# Fitting a minibinder to the MGS-like domain of PurH

The surface this binder covers combines a helix bearing greasy side chains and lysines, a neighboring hydrophobic strand, and a partly polar loop. It belongs to the MGS-like domain of the bifunctional purine biosynthesis protein PurH from Clostridium acetobutylicum.

Target sequence: MIKRALISVFNKNGILKLAKFLNEKGVEILSTGGTYKHLKENGIPVIEVSEVTGFDEILDGRVKTLHPKIHGGILAIRDNKEHMDTIKNKGITPIDMVVVNLYPFFDKVKENISFEEKVEFIDIGGPTMIRAAAKNFQDVVVLT

Starting binder, 75 residues: MSFLERVRRLAREPDPIARFAEAVESLSGVDDASLETLLRALAAASVPEDASEEEARRIVRRRLRLLADLFERPR

The two are predicted to dock like this:
């Protein structure tokens, strides 16, 4: 069953319709950063990742989703009792859908911006969540 | 076109978030065959390029079941 989705997207095309549908179906939505703000400002019920992890975003947003409560929710094999008992005991809720699109870094590095600004467009959290969801493909729907 | 070739083509289709939004609109006015096609495309998204036919079928079937349950779920 899809009960919780994590949404973190650069390109927001279609995201409000997707998020509204998920909420109407009773799916809890996690998000962070600009995506969280966008969903919230448009009236979509959304939980900030920091509320789930209990760990504030740090290092100017470089560390937001790199947390066991996020990755444990993605990686737990739902048919494995030991995995499911472990995440339950750790207060980790399954994440059944991951909606992440990758920032178009190569297009952005062609702009007339500083080297420091270009480095900040290198996304780590998004690709790592995609890899985790792909690893647990039988239990997690991935939209990229 | 074989199943595996079809799955690989669908997995490479761009913008699965927009395709999800399109599937949501299908609930209100498009026939069931069009919705099934959209849900199969979503289920095929991110299937590994090197998956065997048996692996690809298992992945798509499981994802399609999750998506169908979501779309059939009462509000």
């Amino acid at each position: 069953m899809i009960k919780r989705a994590l949404i973190s997207v650069f390109n927001k095309n279609g995201i409000l319709k997707l998020a509204k549908f998920l909420n109407e179906k009773g799916v809890e939505i996690l998000s962070t950063g600009g995506t969280y703000k966008h969903l919230k400002e448009n009236g979509i019920p959304v939980i900030e990742v920091s509320e789930v992890t209990g760990f504030d975003e740090i290092l100017d947003g470089r560390v937001k989703t790199l947390h066991p409560k996020i990755h444990g929710g993605i990686l737990a094999i739902r048919d494995n009792k030991e995995h499911m008992d472990t995440i339950k005991n750790k207060g980790i809720t399954p994440i059944d859908m991951v909606v992440v699109n990758l920032y178009p870094f190569f297009d952005k590095v062609k702009e007339n911006i500083s080297f420091e600004e270009k480095v900040e467009f290198i996304d780590i959290g998004g690709p790592t969540m995609i890899r985790a969801a792909a690893k647990n493909f039988q239990d997690v729907v991935v939209l990229t | 076109m074989s199943f595996l070739e079809r799955v690989r083509r669908l997995a490479r289709e761009p913008d699965p978030i927009a395709r999800f939004a399109e599937a949501v609109e299908s609930l209100s006015g498009v026939d069931d065959a069009s919705l099934e096609t959209l849900l199969r495309a979503l289920a095929a998204a991110s299937v590994p390029e090197d998956a065997s036919e048996e692996e690809a079928r298992r992945i798509v079937r499981r994802r399609l079941r999750l998506l169908a349950d979501l779309f059939e779920r009462p509000r």

The binder meets this surface mainly through its second and fourth helices and its tail. All structures and binding changes here are computed predictions, not experimental observations. Each candidate carries substitutions in the template, the best binder so far, and these are kept only if the candidate improves on it.

## 1. p.Leu70Gly and p.Phe71Leu

What do these fourth-helix substitutions do to binding?

Prediction: They impair it greatly. In the template, Leu70 lies against target Ile2, Phe21, Leu22 and Lys25, and Phe71 also meets target Phe21. The candidate has no reliable placement. Glycine removes a side chain and loosens helices, a likely cost, although the lost aromatic ring may matter too.

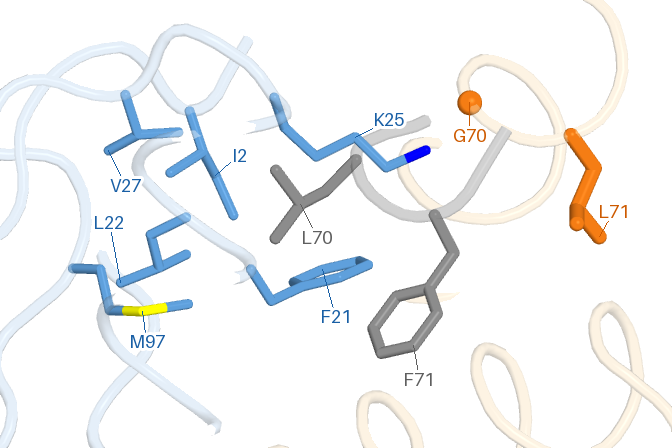
p.Leu70Gly and p.Phe71Leu are overlaid on the template's pose, with old side chains gray, new ones orange, and target residues, including Ile2, Phe21 and Leu22, blue. These views use one predicted model apiece and draw its polar contacts as dashes; the text counts only contacts that most of the models share.

## 2. p.Arg62Tyr, p.Phe71Met and p.Arg75Ala

Is this a stronger or a weaker candidate for binding?

Prediction: Much weaker, it seems. Binder Arg62 and Arg75 form salt bridges with target Asp139 and Glu24, respectively. Both positive charges disappear, along with the ring beside target Phe21. The new arrangement is uncertain, and any of these losses could contribute.

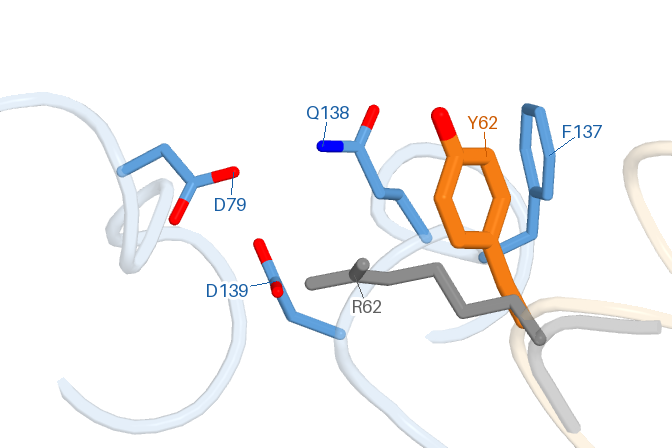
p.Arg62Tyr appears with target Phe137, Gln138 and Asp139.

## 3. p.Ala33Val and p.Ser46Ala

Would this candidate be preferred over the template?

Prediction: No, the template is expected to bind better. Its third-helix Ala33 has no lasting target contact, and its loop residue Ser46 only grazes target Val142 and Thr144. The candidate cannot be placed with confidence, and these sparse contacts do not explain the decline.

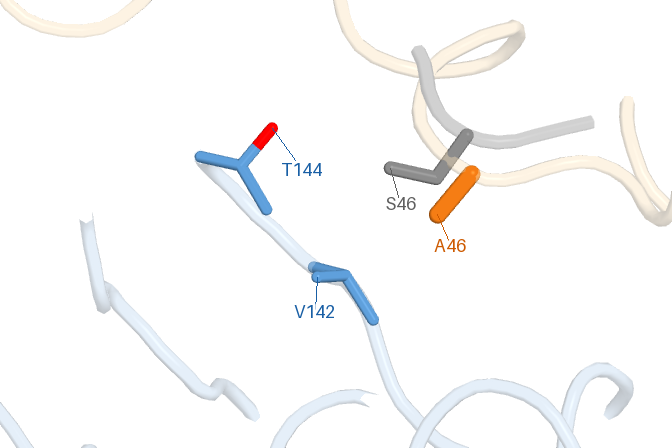
p.Ser46Ala appears with target Val142 and Thr144.

## 4. p.Ala18Glu and p.Phe71Ile

How does this pair affect binding?

Prediction: It weakens binding. Binder Glu18 rests against target Asn13, which alanine hardly reaches. Ile71 keeps the backbone hydrogen bond to target Lys25 but loses target Phe21, as does binder Leu27, and contacts around binder Ile17 shift. Poorer coverage of the target's ring may outweigh the gains.

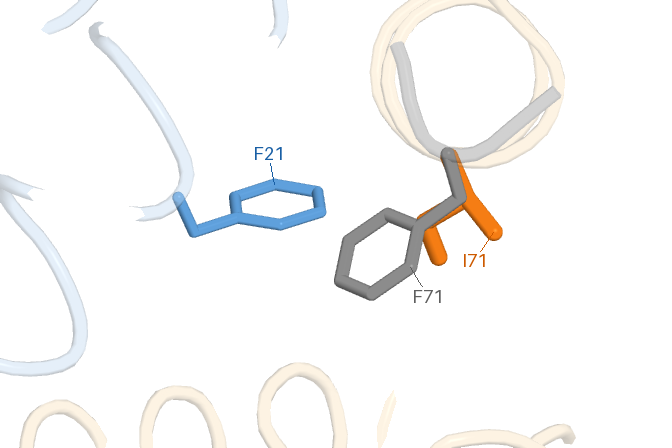
p.Phe71Ile is shown beside target Phe21.

## 5. p.Phe20Arg and p.Ile59Tyr

Do these substitutions make a stronger or a weaker binder?

Prediction: A far weaker one. Binder Phe20 sits among target Leu18, Phe21 and Leu143, while Ile59 leans on target Phe137. No dependable bound structure emerges. Putting arginine's charge into a greasy site is probably costly, though the bulkier tyrosine may share responsibility.

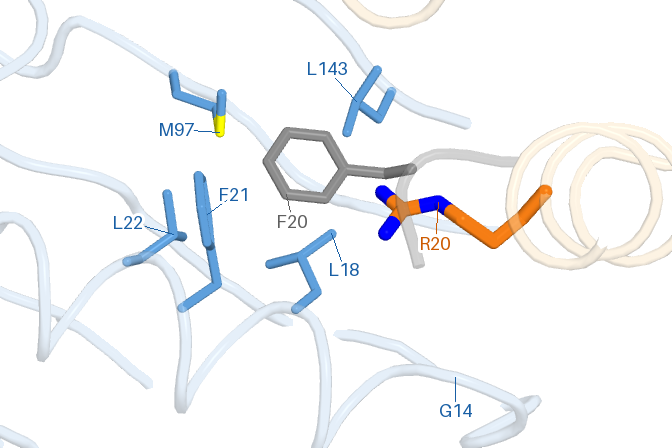
p.Phe20Arg is overlaid on the template's pose near target Leu18, Phe21 and Leu143.

## 6. p.Arg65Pro and p.Leu66Met

Is this candidate a better choice for engaging the target?

Prediction: No, the template should bind better. Binder Leu66 touches target Met1, Ile2 and Val141, whereas Met66 retains only Ile2. Elsewhere, binder Arg63 gains a hydrogen bond to the target Val140 backbone, and Ile17 loses target Ile15. Position 65 makes no steady contact either way, but proline could distort the fourth helix.

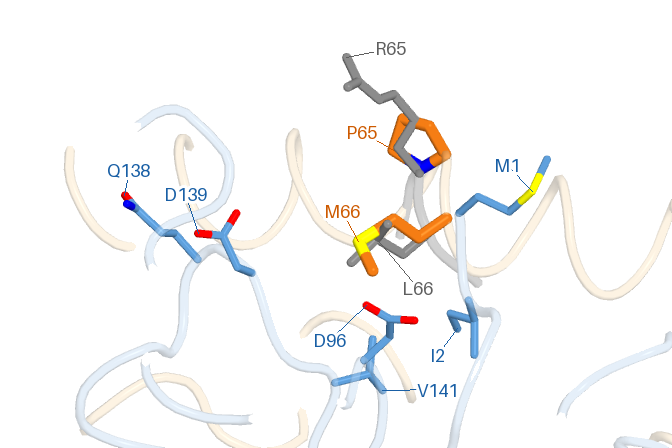
p.Arg65Pro and p.Leu66Met appear with target Met1, Ile2 and Val141.

## 7. p.Leu70Met and p.Phe71Tyr

What happens to binding with these substitutions?

Prediction: It falls sharply. Methionine replaces a branched side chain between target Ile2 and Leu22 with a flexible one, and tyrosine adds a hydroxyl near target Phe21. Their contacts are unresolved, but so large a penalty for modest changes suggests that this patch is selective about shape or polarity.

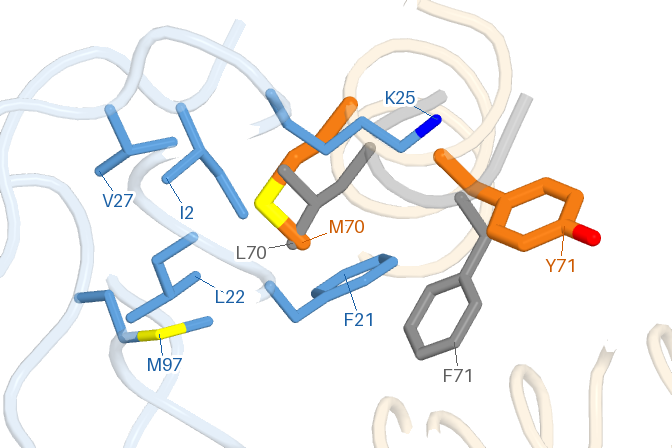
p.Leu70Met and p.Phe71Tyr appear with target Ile2, Phe21, Leu22 and Lys25.

## 8. p.Leu42Val, p.Leu66Lys and p.Phe71Met

Would this candidate hold the target more or less firmly?

Prediction: Less firmly, it seems. Binder Leu42 only brushes target Leu143, so the other changes are likelier causes. Lys66 brings charge to a position facing hydrophobic target Ile2 and Val141, and Met71 gives up the ring against target Phe21. No trustworthy geometry is available to check this.

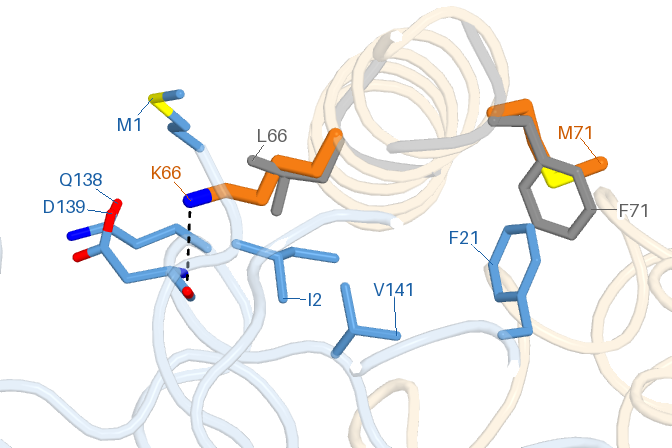
p.Leu66Lys and p.Phe71Met appear with target Ile2, Phe21 and Val141.

## 9. p.Pro16Ala, p.Glu25Asp and p.Leu66Met

Would this candidate be preferred over the template?

Prediction: Yes, it is expected to bind better, and all three substitutions enter the template. Binder Ala16 keeps the contact with target Leu143 and adds a backbone-to-backbone hydrogen bond with target Thr144, plausibly because alanine has the amide hydrogen that proline lacks. Asp25 preserves the salt bridge to target Lys17, which binder Val24 now also touches. Met66 keeps target Ile2 and trades Met1 and Val141 for Asp139, while binder Arg63 bonds to the target Val140 backbone. No substitution can be credited alone, but Met66, also in candidate 6, is evidently tolerable in this company.

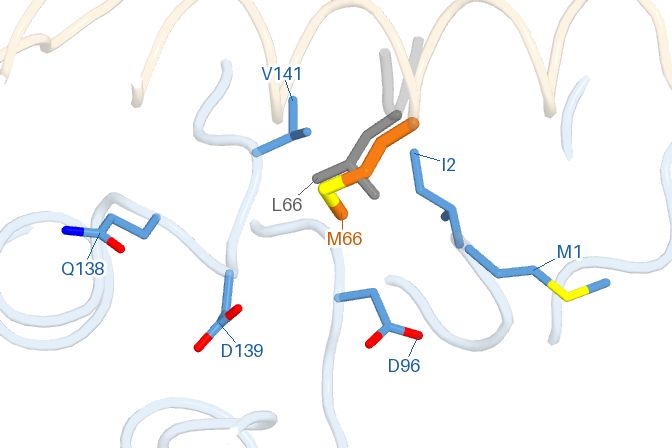
p.Leu66Met appears with target Met1, Ile2, Asp139 and Val141.

## 10. p.Ile17His, p.Ala45Pro and p.Arg73Glu

What does this set do to binding?

Prediction: It impairs binding severely. Binder Ile17 nestles against target Gly14, Ile15 and Val99, where polar histidine may fit poorly. Arg73 hydrogen-bonds to the backbone of target Ile2 and Lys25, a donor role glutamate's side chain cannot fill. Pro45 may also constrain the binder loop near target Val142. The new contacts remain unknown.

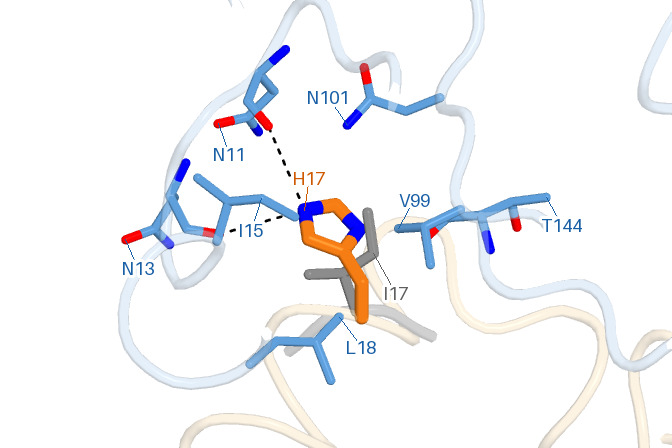
p.Ile17His appears with target Ile15, Leu18 and Val99.

## 11. p.Phe20Met and p.Ala21Trp

Is this second-helix variant a stronger or a weaker candidate?

Prediction: Much weaker, it seems. Methionine removes the ring seated against target Leu18, Phe21 and Leu143. Tryptophan adds considerable bulk where alanine just skims target Gly14 and Lys17. Poor filling and crowding are both plausible, but no clear binding mode emerges.

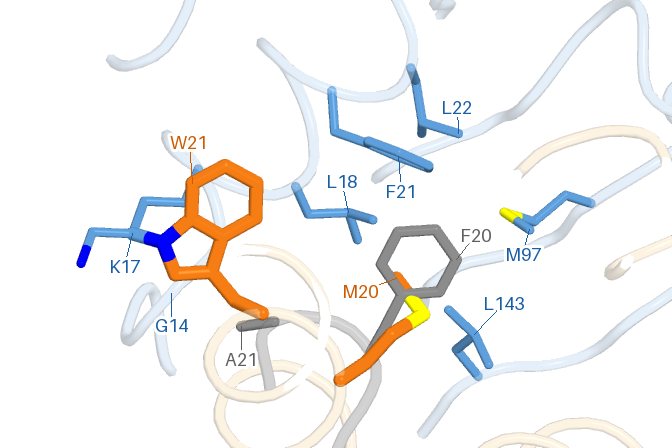
p.Phe20Met and p.Ala21Trp appear with target Gly14, Lys17, Leu18 and Phe21.

## 12. p.Leu70Ala, p.Phe71His and p.Glu72Leu

Should this candidate replace the template?

Prediction: No, the template's modelled binding is far better. Ala70 offers less surface to target Ile2, Phe21 and Leu22, and His71 makes the neighboring ring polar. Binder Glu72 has no persistent target contact. Lost hydrophobic packing is a reasonable inference, although the candidate's position is uncertain.

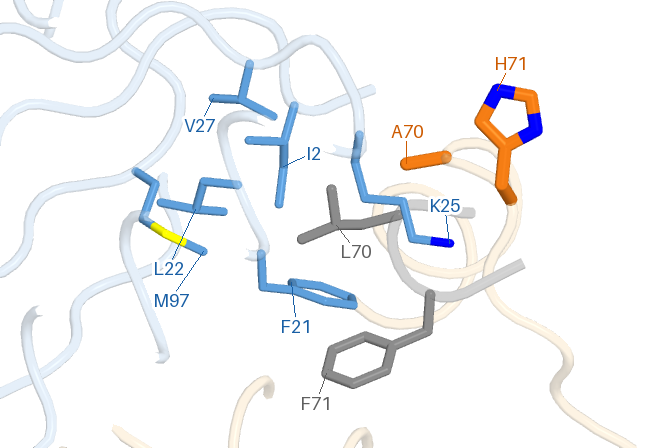
p.Leu70Ala and p.Phe71His are overlaid on the template's pose near target Ile2, Phe21 and Leu22.

## 13. p.Phe20Tyr and p.Arg58Ala

How does binding respond to this pair?

Prediction: It drops steeply. Binder Arg58 only grazes target Gln138, so suspicion falls on Tyr20, whose hydroxyl may lack a partner among target Leu18, Phe21 and Leu143. The complex is not reliably modelled, and a structural role for Arg58 cannot be excluded.

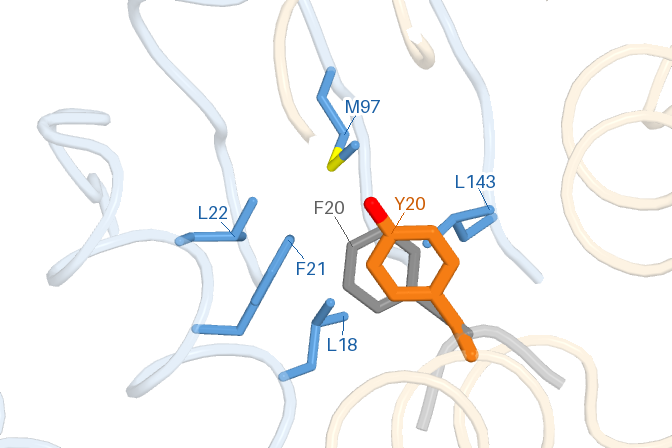
p.Phe20Tyr appears with target Leu18, Phe21, Met97 and Leu143.

## 14. p.Ile17Val, p.Phe20Leu and p.Pro48Val

Would this candidate bind more strongly or more weakly?

Prediction: Far more weakly. Val17 and Leu20 remain hydrophobic but are smaller, and may leave gaps by target Val99 and Leu18. Val48 replaces a rigid loop residue that rests on target Phe137. The candidate finds no convincing fit, and the three effects cannot be separated.

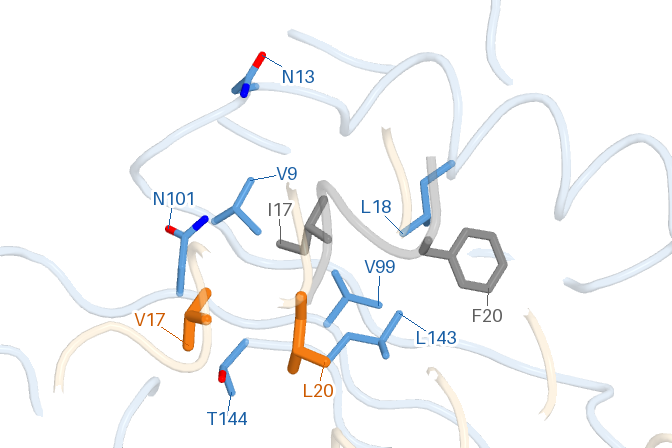
p.Ile17Val and p.Phe20Leu are overlaid on the template's pose near target Leu18, Val99 and Leu143.

## 15. p.Ser26Ala and p.Gly29Ala

Would this candidate be favored for engaging the target?

Prediction: Yes, it should bind better, and both substitutions join the template. Neither position has a steady target contact before or after, and binder Arg63 loses its hydrogen bond to target Val140, so contacts do not explain the gain. Alanine favors helices more than serine or glycine does and may steady the second helix, which presents Ile17 and Phe20.

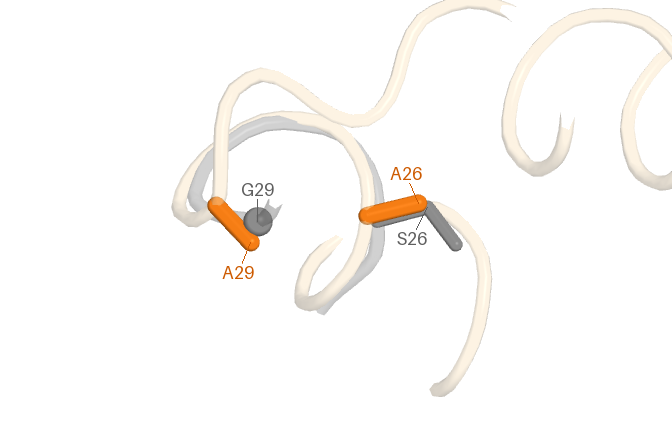
p.Ser26Ala and p.Gly29Ala are shown with no target residue near enough to draw.

## 16. p.Leu27Glu, p.Glu36Asp and p.Leu42Val

What effect do these substitutions have on binding?

Prediction: They reduce it. Binder Glu27 loses leucine's contact with target Phe21, Asp36 stays off the interface, and Val42 settles against target Leu143. Binder Ile17 shifts from target Gly14 and Ile15 toward Leu143 and Thr144, while binder Ala16 loses Leu143. A carboxylate probably covers the target's ring poorly, though the rearrangement may also contribute.

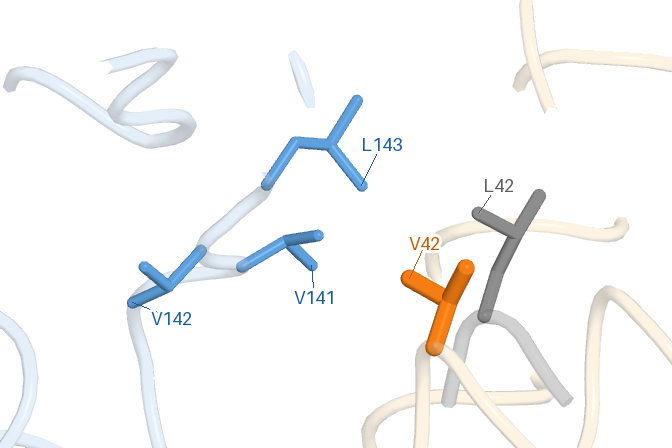
p.Leu42Val appears with target Val141, Val142 and Leu143.

## 17. p.Ile17Val, p.Ala21Asn and p.Leu42Val

Is this candidate a stronger or a weaker binder than the template?

Prediction: Much weaker, it seems. Binder Val17 keeps target Gly14 and Ile15 but exchanges Val99 for Leu18. Asn21 still meets target Lys17 and adds hydrogen bonds to the backbone of Gly14 and Leu18. Binder position 42 only brushes target Leu143 either way. The new bonds may not repay the cost of stripping water from asparagine and shortening Ile17.

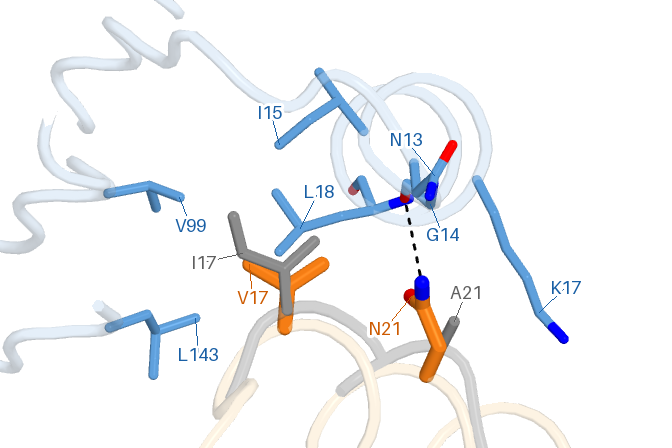
p.Ile17Val and p.Ala21Asn appear with target Gly14, Lys17, Leu18 and Val99.

## What this target wants

The best design is candidate 15, carrying p.Pro16Ala, p.Glu25Asp, p.Ser26Ala, p.Gly29Ala and p.Leu66Met. It is predicted to bind far better than the starting binder.

Final sequence: MSFLERVRRLAREPDAIARFAEAVDALSAVDDASLETLLRALAAASVPEDASEEEARRIVRRRLRMLADLFERPR

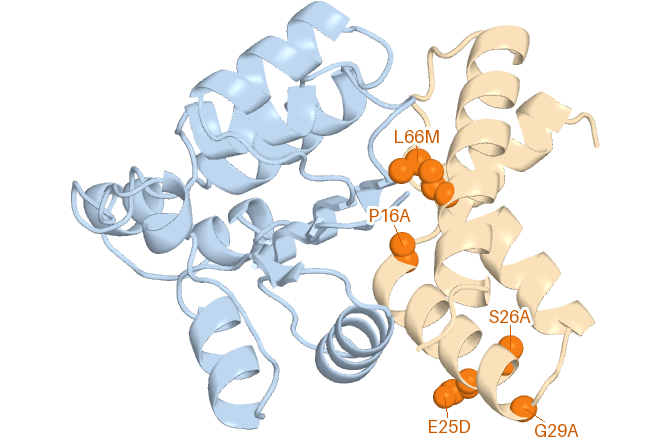
The final complex shows the target in pale blue and the binder in pale orange, with side chains that differ from the start as orange spheres.

The predictions favor a closely fitted hydrophobic center, though substitutions always come in groups, so individual preferences are inferred. On the binder's second helix, Ile17 reaches target Val99, and Phe20 sets an unsubstituted ring among target Leu18, Phe21 and Leu143. Binder Val24, Leu27, Leu70 and Phe71 complete the cover around target Phe21.

Around that center, the favored design has an acid at position 25 for target Lys17, Arg62 for target Gln138 and Asp139, and Arg73 for the target backbone. It also has a nonpolar residue at 66 against target Ile2, an alanine at 16 whose backbone bonds to target Thr144, and helix-friendly alanines at 26 and 29.

The predictions argue against shrinking the central side chains or making them polar, enlarging Ala21, and putting proline inside the fourth helix. Even conservative changes at binder positions 17, 20, 70 and 71 occur only in candidates expected to bind more weakly.